Designing a minibinder against a YdhG-like protein

The target, a YdhG-like domain-containing protein from Brevibacterium, presents a chemically mixed site. Aromatic side chains on its strands lie among flexible loops and charges of both signs. A binder must cover the nonpolar patches while compensating the polar groups it takes away from water.

Target sequence: MTENKTQPTDADVADYLDSVTPEKRREDGIALDRIFREVTGEEPVMWGPSIVGYGRYHYRSPVNPRNHGEWPATGFSPRKSQLSLYGLKDLPEGAKLLPELGKYTEGAGCVYVRRLDNIDEAVLRRLIAIAAARPDDPEPNS

The starting binder has 68 residues and three helices: DEKEEYYKKLLKALNKFFKKKAKKGFKEDYEDLQEEFEEKYKDEFSSEFSELFMFTFYDVYNEFKAKQ

Backbone model:
Amino acid sequence: MTENKTQPTDADVADYLDSVTPEKRREDGIALDRIFREVTGEEPVMWGPSIVGYGRYHYRSPVNPRNHGEWPATGFSPRKSQLSLYGLKDLPEGAKLLPELGKYTEGAGCVYVRRLDNIDEAVLRRLIAIAAARPDDPEPNS
Amino acid sequence: DEKEEYYKKLLKALNKFFKKKAKKGFKEDYEDLQEEFEEKYKDEFSSEFSELFMFTFYDVYNEFKAKQ
Repeated sequence: MTENKTQPTDADVADYLDSVTPEKRREDGIALDRIFREVTGEEPVMWGPSIVGYGRYHYRSPVNPRNHGEWPATGFSPRKSQLSLYGLKDLPEGAKLLPELGKYTEGAGCVYVRRLDNIDEAVLRRLIAIAAARPDDPEPNS
Repeated sequence: DEKEEYYKKLLKALNKFFKKKAKKGFKEDYEDLQEEFEEKYKDEFSSEFSELFMFTFYDVYNEFKAKQ
């Protein structure tokens, strides 16, 4: 595989968010979209079936440079029982700030939050701002 | 190198995980599969290398998805 195949879609983000269940997940998803838009200045884009992404960068795996492609700089997915938040711990500044977020758990690759009212919105906004500034990974030498 | 050791361990676990899934075929999106993998392998993969985890997971997921 020479390139990552995650691609943005033309799916309507507003329609997707309105379809989310249960109601509390839908409400949190709509609130997250507002927060992400305000902080990033970006319009949301669907990445796959359920990731709402803001911004983008070119990634390149440092241990397998053939694995590279486009990825959203930051975003979220309203899952059945929780919210997945992406990009917040990828840069060192975000990783250092993350413990101030509130009530969350960490997966190996993302942050999980059950409800928005379990976390500090001001901290979330700072984490999003840090994540949105993710630079492209460098190209390999030529 | 910590990243190389992390990657080797992760790749082995992902291939094992997805080989089992591929035998039955899978329709879950990668977010559902990521949650399942993390639960099955909890405490084996730290969040210190979150991007490396996500890039590798997605790469292996797509490899097996394409074979279906």

All structures, and all the gains, losses and ties described here, are computational estimates rather than measurements. Each trial mutates the best design so far, called the reference, and is compared with it. Mutations always refer to the binder.

Trial 1. Tyr30Phe/Glu31Pro comes out ahead in the prediction and becomes the reference. At the start of helix 2, Phe30 rests against target Ile51 as the tyrosine did. Pro31 gives up a hydrogen bond to target Ser50 but stays against target Ile51 and Arg79, and binder Asp29 now bonds to that serine. Proline suits a helix's first turn, and both mutations reduce polarity beside an isoleucine, so either may help.

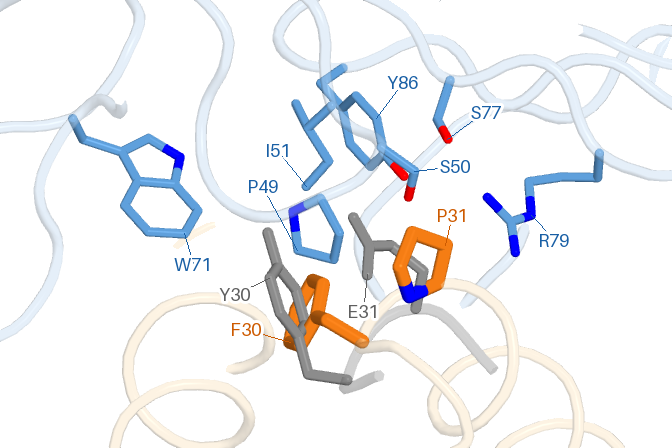
Tyr30Phe/Glu31Pro near target Ser50, Ile51 and Arg79, with old side chains gray, new ones orange and target residues blue. Here and below, any dashes link polar atoms that lie close in one sampled model; only those that persist from model to model count as bonds in the text.

Trial 2. Gln34Glu/Tyr58Phe is a poorer predicted binder and is dropped. Position 34 in helix 2 only grazes the target with either side chain. In helix 3, Phe58 keeps the tyrosine's contact with target Trp71 but loses target Thr6. Either that loss or the added charge could be responsible.

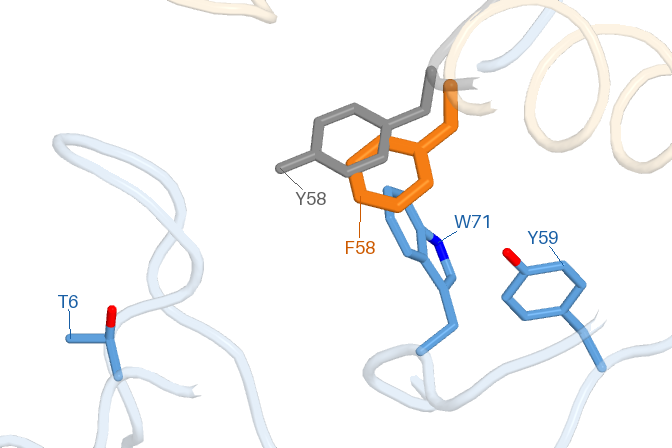
Tyr58Phe with target Thr6, Tyr59 and Trp71.

Trial 3. Ser50Ala/Phe53Arg, in helix 3, is strongly disfavored by the calculation. Alanine cannot make the serine's hydrogen bond to target Asp90, and it loses contact with target Lys89. Phe53 lies over target Ala108 and Gly109, whereas arginine reaches only Ala108. A polar link and a flat covering surface disappear together, so their costs cannot be separated.

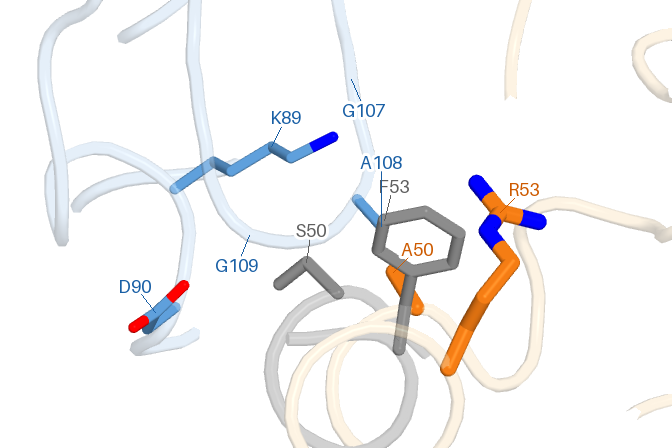
Ser50Ala/Phe53Arg with target Lys89, Asp90, Ala108 and Gly109.

Trial 4. Glu51Lys/Phe53Pro falls far behind in the prediction, and the binder shifts on the target. Glu51 in helix 3 hydrogen-bonds to target Tyr57 and forms a salt bridge with target Arg134, while lysine finds no lasting partner. Pro53 merely brushes target Gly109 and, lacking an amide hydrogen, may also distort the helix.

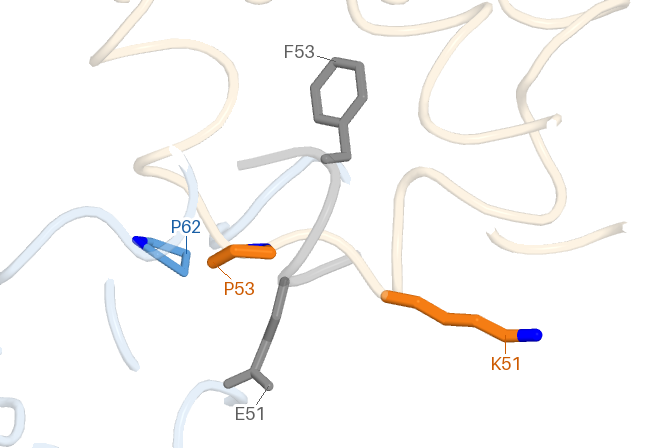
Glu51Lys/Phe53Pro near target Pro62, with the old binder overlaid on the new pose.

Trial 5. Ser50Tyr/Phe53Glu is predicted to bind much more weakly. Tyr50 leans on target Ala108, abandoning the serine's contacts with target Lys89, Asp90 and Gly109. Glu53 has no persistent target contact. The design still has an aromatic ring near this loop, but it evidently cannot make up for what the two original residues supply.

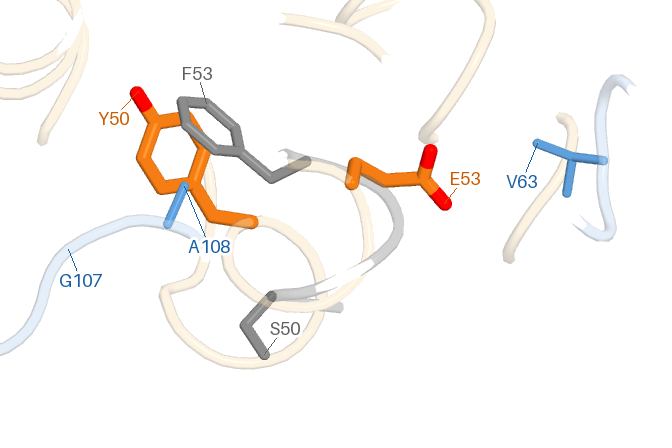
Ser50Tyr/Phe53Glu near target Gly107 and Ala108, with the old binder overlaid on the new pose.

Trial 6. Phe55Ile is favored by the calculation and is carried forward. This helix 3 position keeps its contact with target Tyr59 and its backbone hydrogen bond to target Asn67, while trading target Tyr57 for Ser61. Binder Glu51 now packs against Tyr57, suggesting that the smaller, branched side chain leaves its neighbor room to settle.

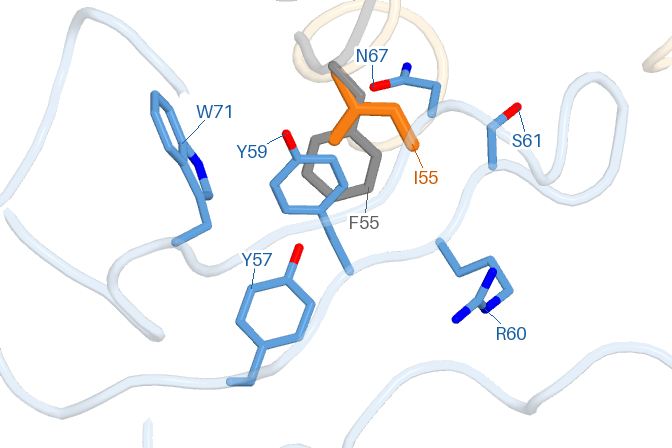
Phe55Ile among target Tyr57, Tyr59, Ser61 and Asn67.

Trial 7. Tyr58Lys/Asn62Asp, in helix 3, is predicted to bind more tightly and becomes the reference. Lys58 gives up the tyrosine's contacts with target Thr6, remains against target Trp71, and both packs against and hydrogen-bonds to target Tyr59. Asp62 keeps the asparagine's contact with target Lys5, adds Asn4, and bonds to the backbone and side chain of Thr6. The pair appears to divide the work, with lysine serving the aromatics and aspartate the target's N-terminal segment.

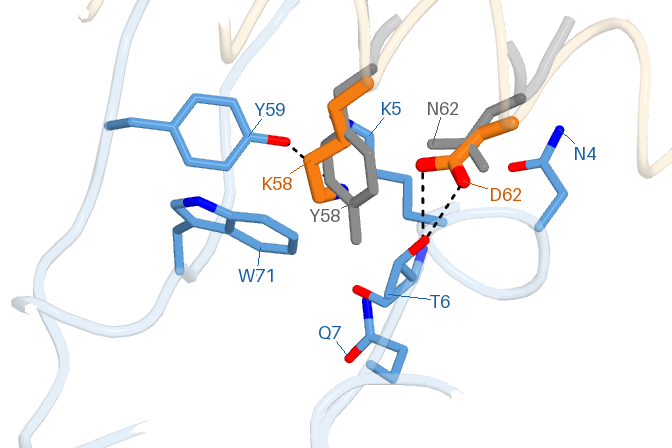
Tyr58Lys/Asn62Asp with target Asn4, Lys5, Thr6, Tyr59 and Trp71.

Trial 8. Asp32Glu/Glu35Phe is about neutral in the prediction, so the reference stands. Both helix 2 positions lose their salt bridges to target Arg79. Phe35 also loses the hydrogen bond to target Gln82 but stays against target Tyr112. Perhaps the ring compensates, or these salt bridges are worth little in competition with water.

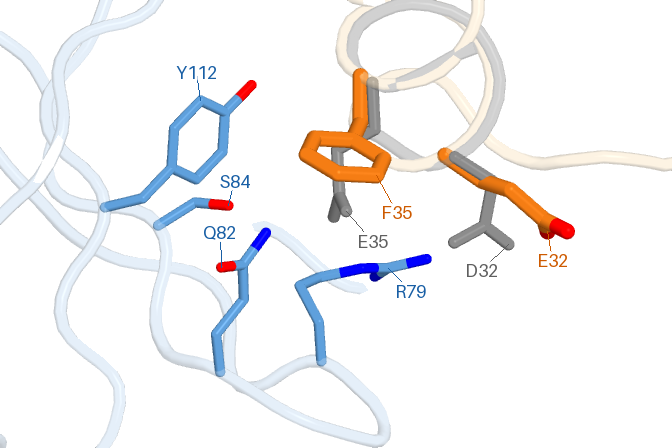
Asp32Glu/Glu35Phe with target Arg79, Gln82 and Tyr112.

Trial 9. Ser47Asp/Lys58Glu is computed to be highly unfavorable. In the loop before helix 3, Asp47 gains a salt bridge to target Lys89, but replaces a hydrogen bond to target Glu106 with a like-charge approach. Glu58 pairs with target Lys5 and bonds to the Thr6 backbone, yet lets go of target Tyr59. Repulsion or that lost contact may outweigh the new salt bridges.

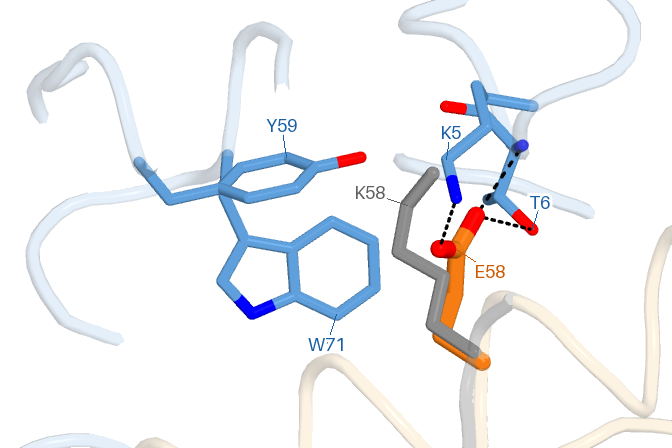
Lys58Glu with target Lys5, Thr6, Tyr59 and Trp71.

Trial 10. Phe53Met/Ala66Asn is a much poorer predicted binder. Near the end of helix 3, Asn66 adds a hydrogen bond to target Asn4, which alanine simply touches. Met53 retains target Ala108 but loses Gly109, and binder Glu38 loses its bond to that glycine's backbone. Hydrophobicity alone may be insufficient at position 53, although this trial does not isolate the methionine.

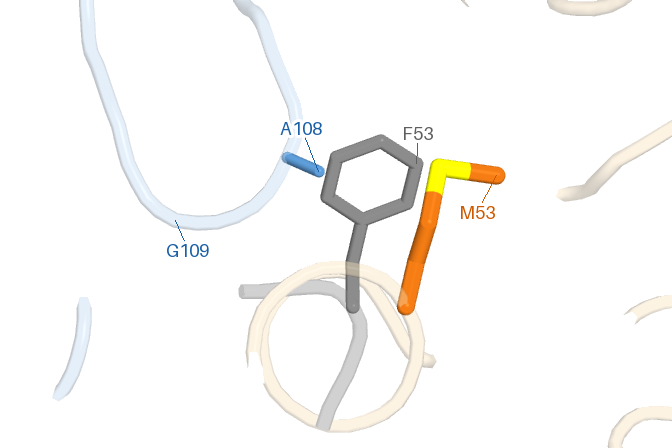
Phe53Met with target Ala108 and Gly109.

Trial 11. Phe53Lys comes out far behind in the prediction. Like methionine, lysine contacts target Ala108 without Gly109, and the bond from binder Glu38 to that glycine again disappears. Here a single mutation accounts for the loss. Glycine leaves the backbone exposed, and a flat ring plausibly covers it better than any of the replacements tried.

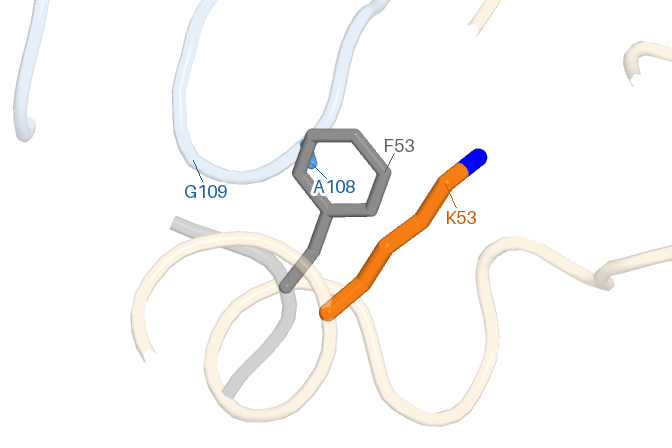
Phe53Lys with target Ala108 and Gly109.

Trial 12. Glu51Gly is predicted to bind more weakly. Removing the side chain erases the hydrogen bond and packing with target Tyr57 and the salt bridge to target Arg134, leaving only a faint contact with target Asp90. Those interactions seem to outweigh any repulsion from nearby target Asp137, though glycine may also loosen the helix.

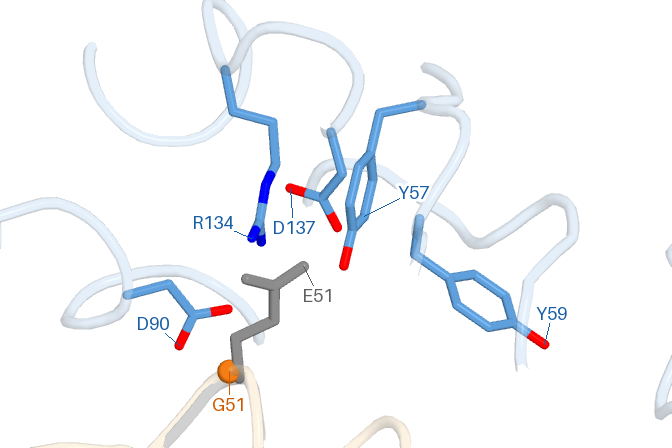
Glu51Gly with target Tyr57, Asp90, Arg134 and Asp137.

Trial 13. Glu38Asp/Asp62Glu leaves predicted binding essentially unchanged and is not kept. In helix 2, the shorter Asp38 loses the bond to the target Gly109 backbone but preserves those to target Ala108 and Tyr112. Glu62 loses target Asn4 while still bonding to Thr6. Both sites appear to tolerate a change of length when the carboxylate remains.

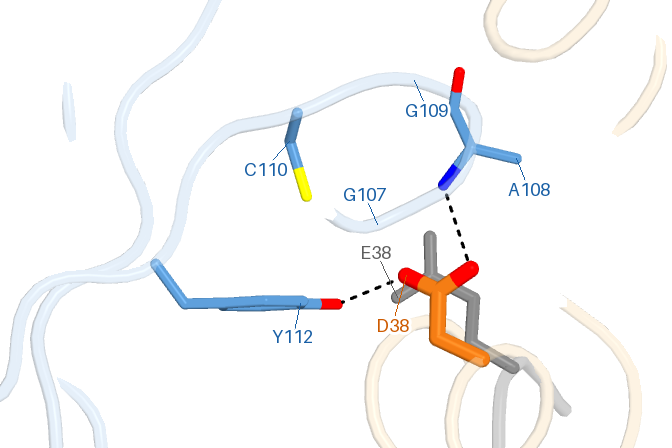
Glu38Asp with target Gly107, Ala108, Gly109 and Tyr112.

Trial 14. Ile55Phe, which restores the original residue, is strongly disfavored by the calculation. The ring regains target Tyr57 and leaves target Ser61, while binder Glu51 loses both its packing and its hydrogen bond with Tyr57. This supports the inference from trial 6 that a bulky residue here competes with its neighbor.

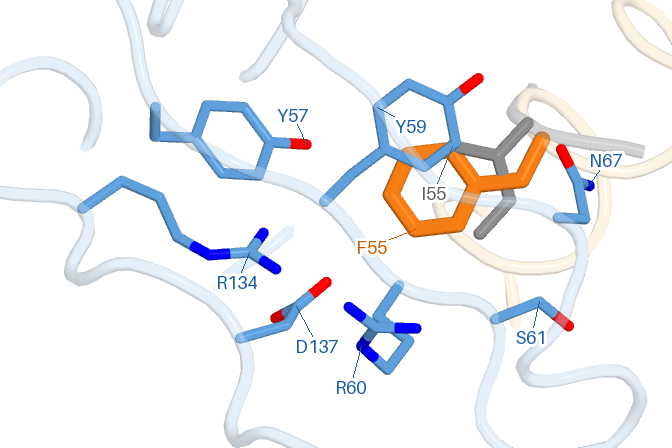
Ile55Phe among target Tyr57, Tyr59, Ser61 and Asn67.

Trial 15. Tyr7Glu/Leu52Phe is computed to be unfavorable. In helix 1, Glu7 still touches target Val63 but loses the tyrosine's packing and hydrogen bond with target Asn64. In helix 3, Phe52 adds target Pro62 to the leucine's contact with Val63. The cost could come from the lost tyrosine contacts or from crowding by the new ring.

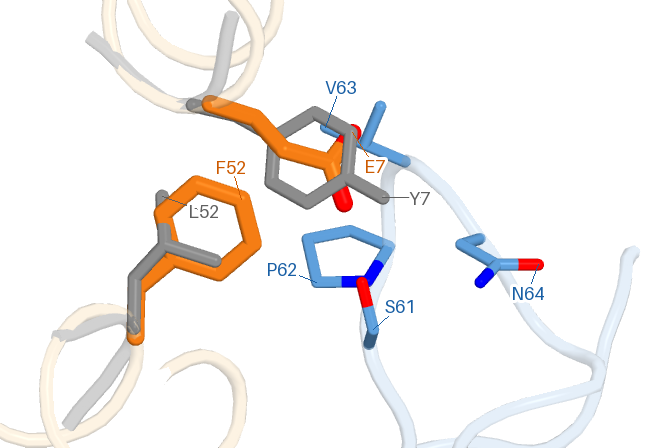
Tyr7Glu/Leu52Phe with target Pro62, Val63 and Asn64.

Trial 16. Phe26Leu/Asp59Ser roughly ties with the reference in the prediction and is set aside. Loop position 26 has no regular target contact with either residue. In helix 3, Ser59 only skims target Asn67, against which the aspartate packs, suggesting that this contact contributes little.

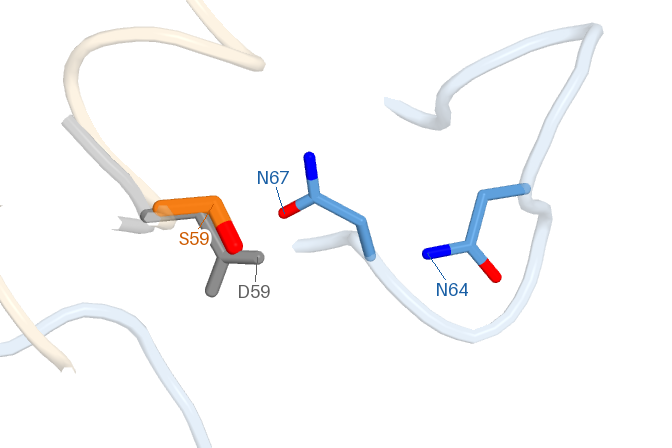
Asp59Ser with target Asn64 and Asn67.

Trial 17. Phe45Met/Tyr61Ile makes no clear difference to predicted binding, and the reference is retained. Met45, in the loop before helix 3, packs against target Ala108, which phenylalanine hardly reaches. Ile61 in helix 3 loses the tyrosine's marginal contact with target Thr6. These small changes may cancel, or both may be unimportant.

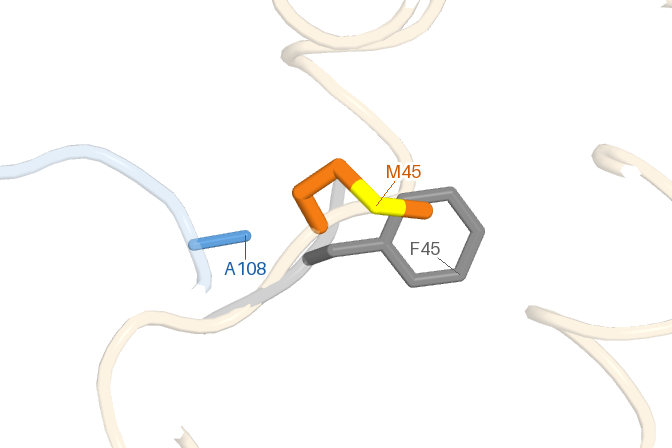
Phe45Met with target Ala108.

The best design is the reference established in trial 7, carrying Tyr30Phe/Glu31Pro/Phe55Ile/Tyr58Lys/Asn62Asp. It is a much better predicted binder than the starting design, and its interface is modelled with confidence.

Final sequence: DEKEEYYKKLLKALNKFFKKKAKKGFKEDFPDLQEEFEEKYKDEFSSEFSELFMITFKDVYDEFKAKQ

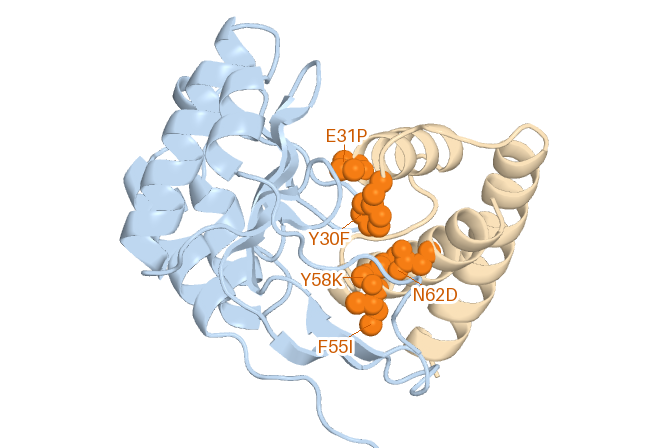
The final complex, with the target pale blue, the binder pale orange and side chains that differ from the start as orange spheres.

Against this target, the predictions favor an interface carried mainly by helix 3. The clearest preferences are a flat phenylalanine at binder position 53 over target Ala108 and Gly109, a glutamate at 51 reaching target Tyr57 and Arg134, and a compact isoleucine at 55 that leaves the glutamate room.

Paired mutations give less certain support for serines at binder positions 47 and 50, bonding to target Glu106 and Asp90, and for Lys58 beside target Tyr59 and Trp71 together with an acid at 62 for target Thr6. They also favor keeping binder Tyr7 and Leu52 against target Val63, and placing binder Phe30 and Pro31 against target Ile51. Either acid seems to serve at 38, while positions 26, 32, 35, 45, 59 and 61 tolerate the paired changes tried.

The calculations argue against replacing the ring at 53 with a flexible or charged chain, adding bulk at 55, removing the acid at 51, or introducing acids at 47 and 58 together. New salt bridges alone do not ensure better predicted binding, and each side chain must also fit its neighbors.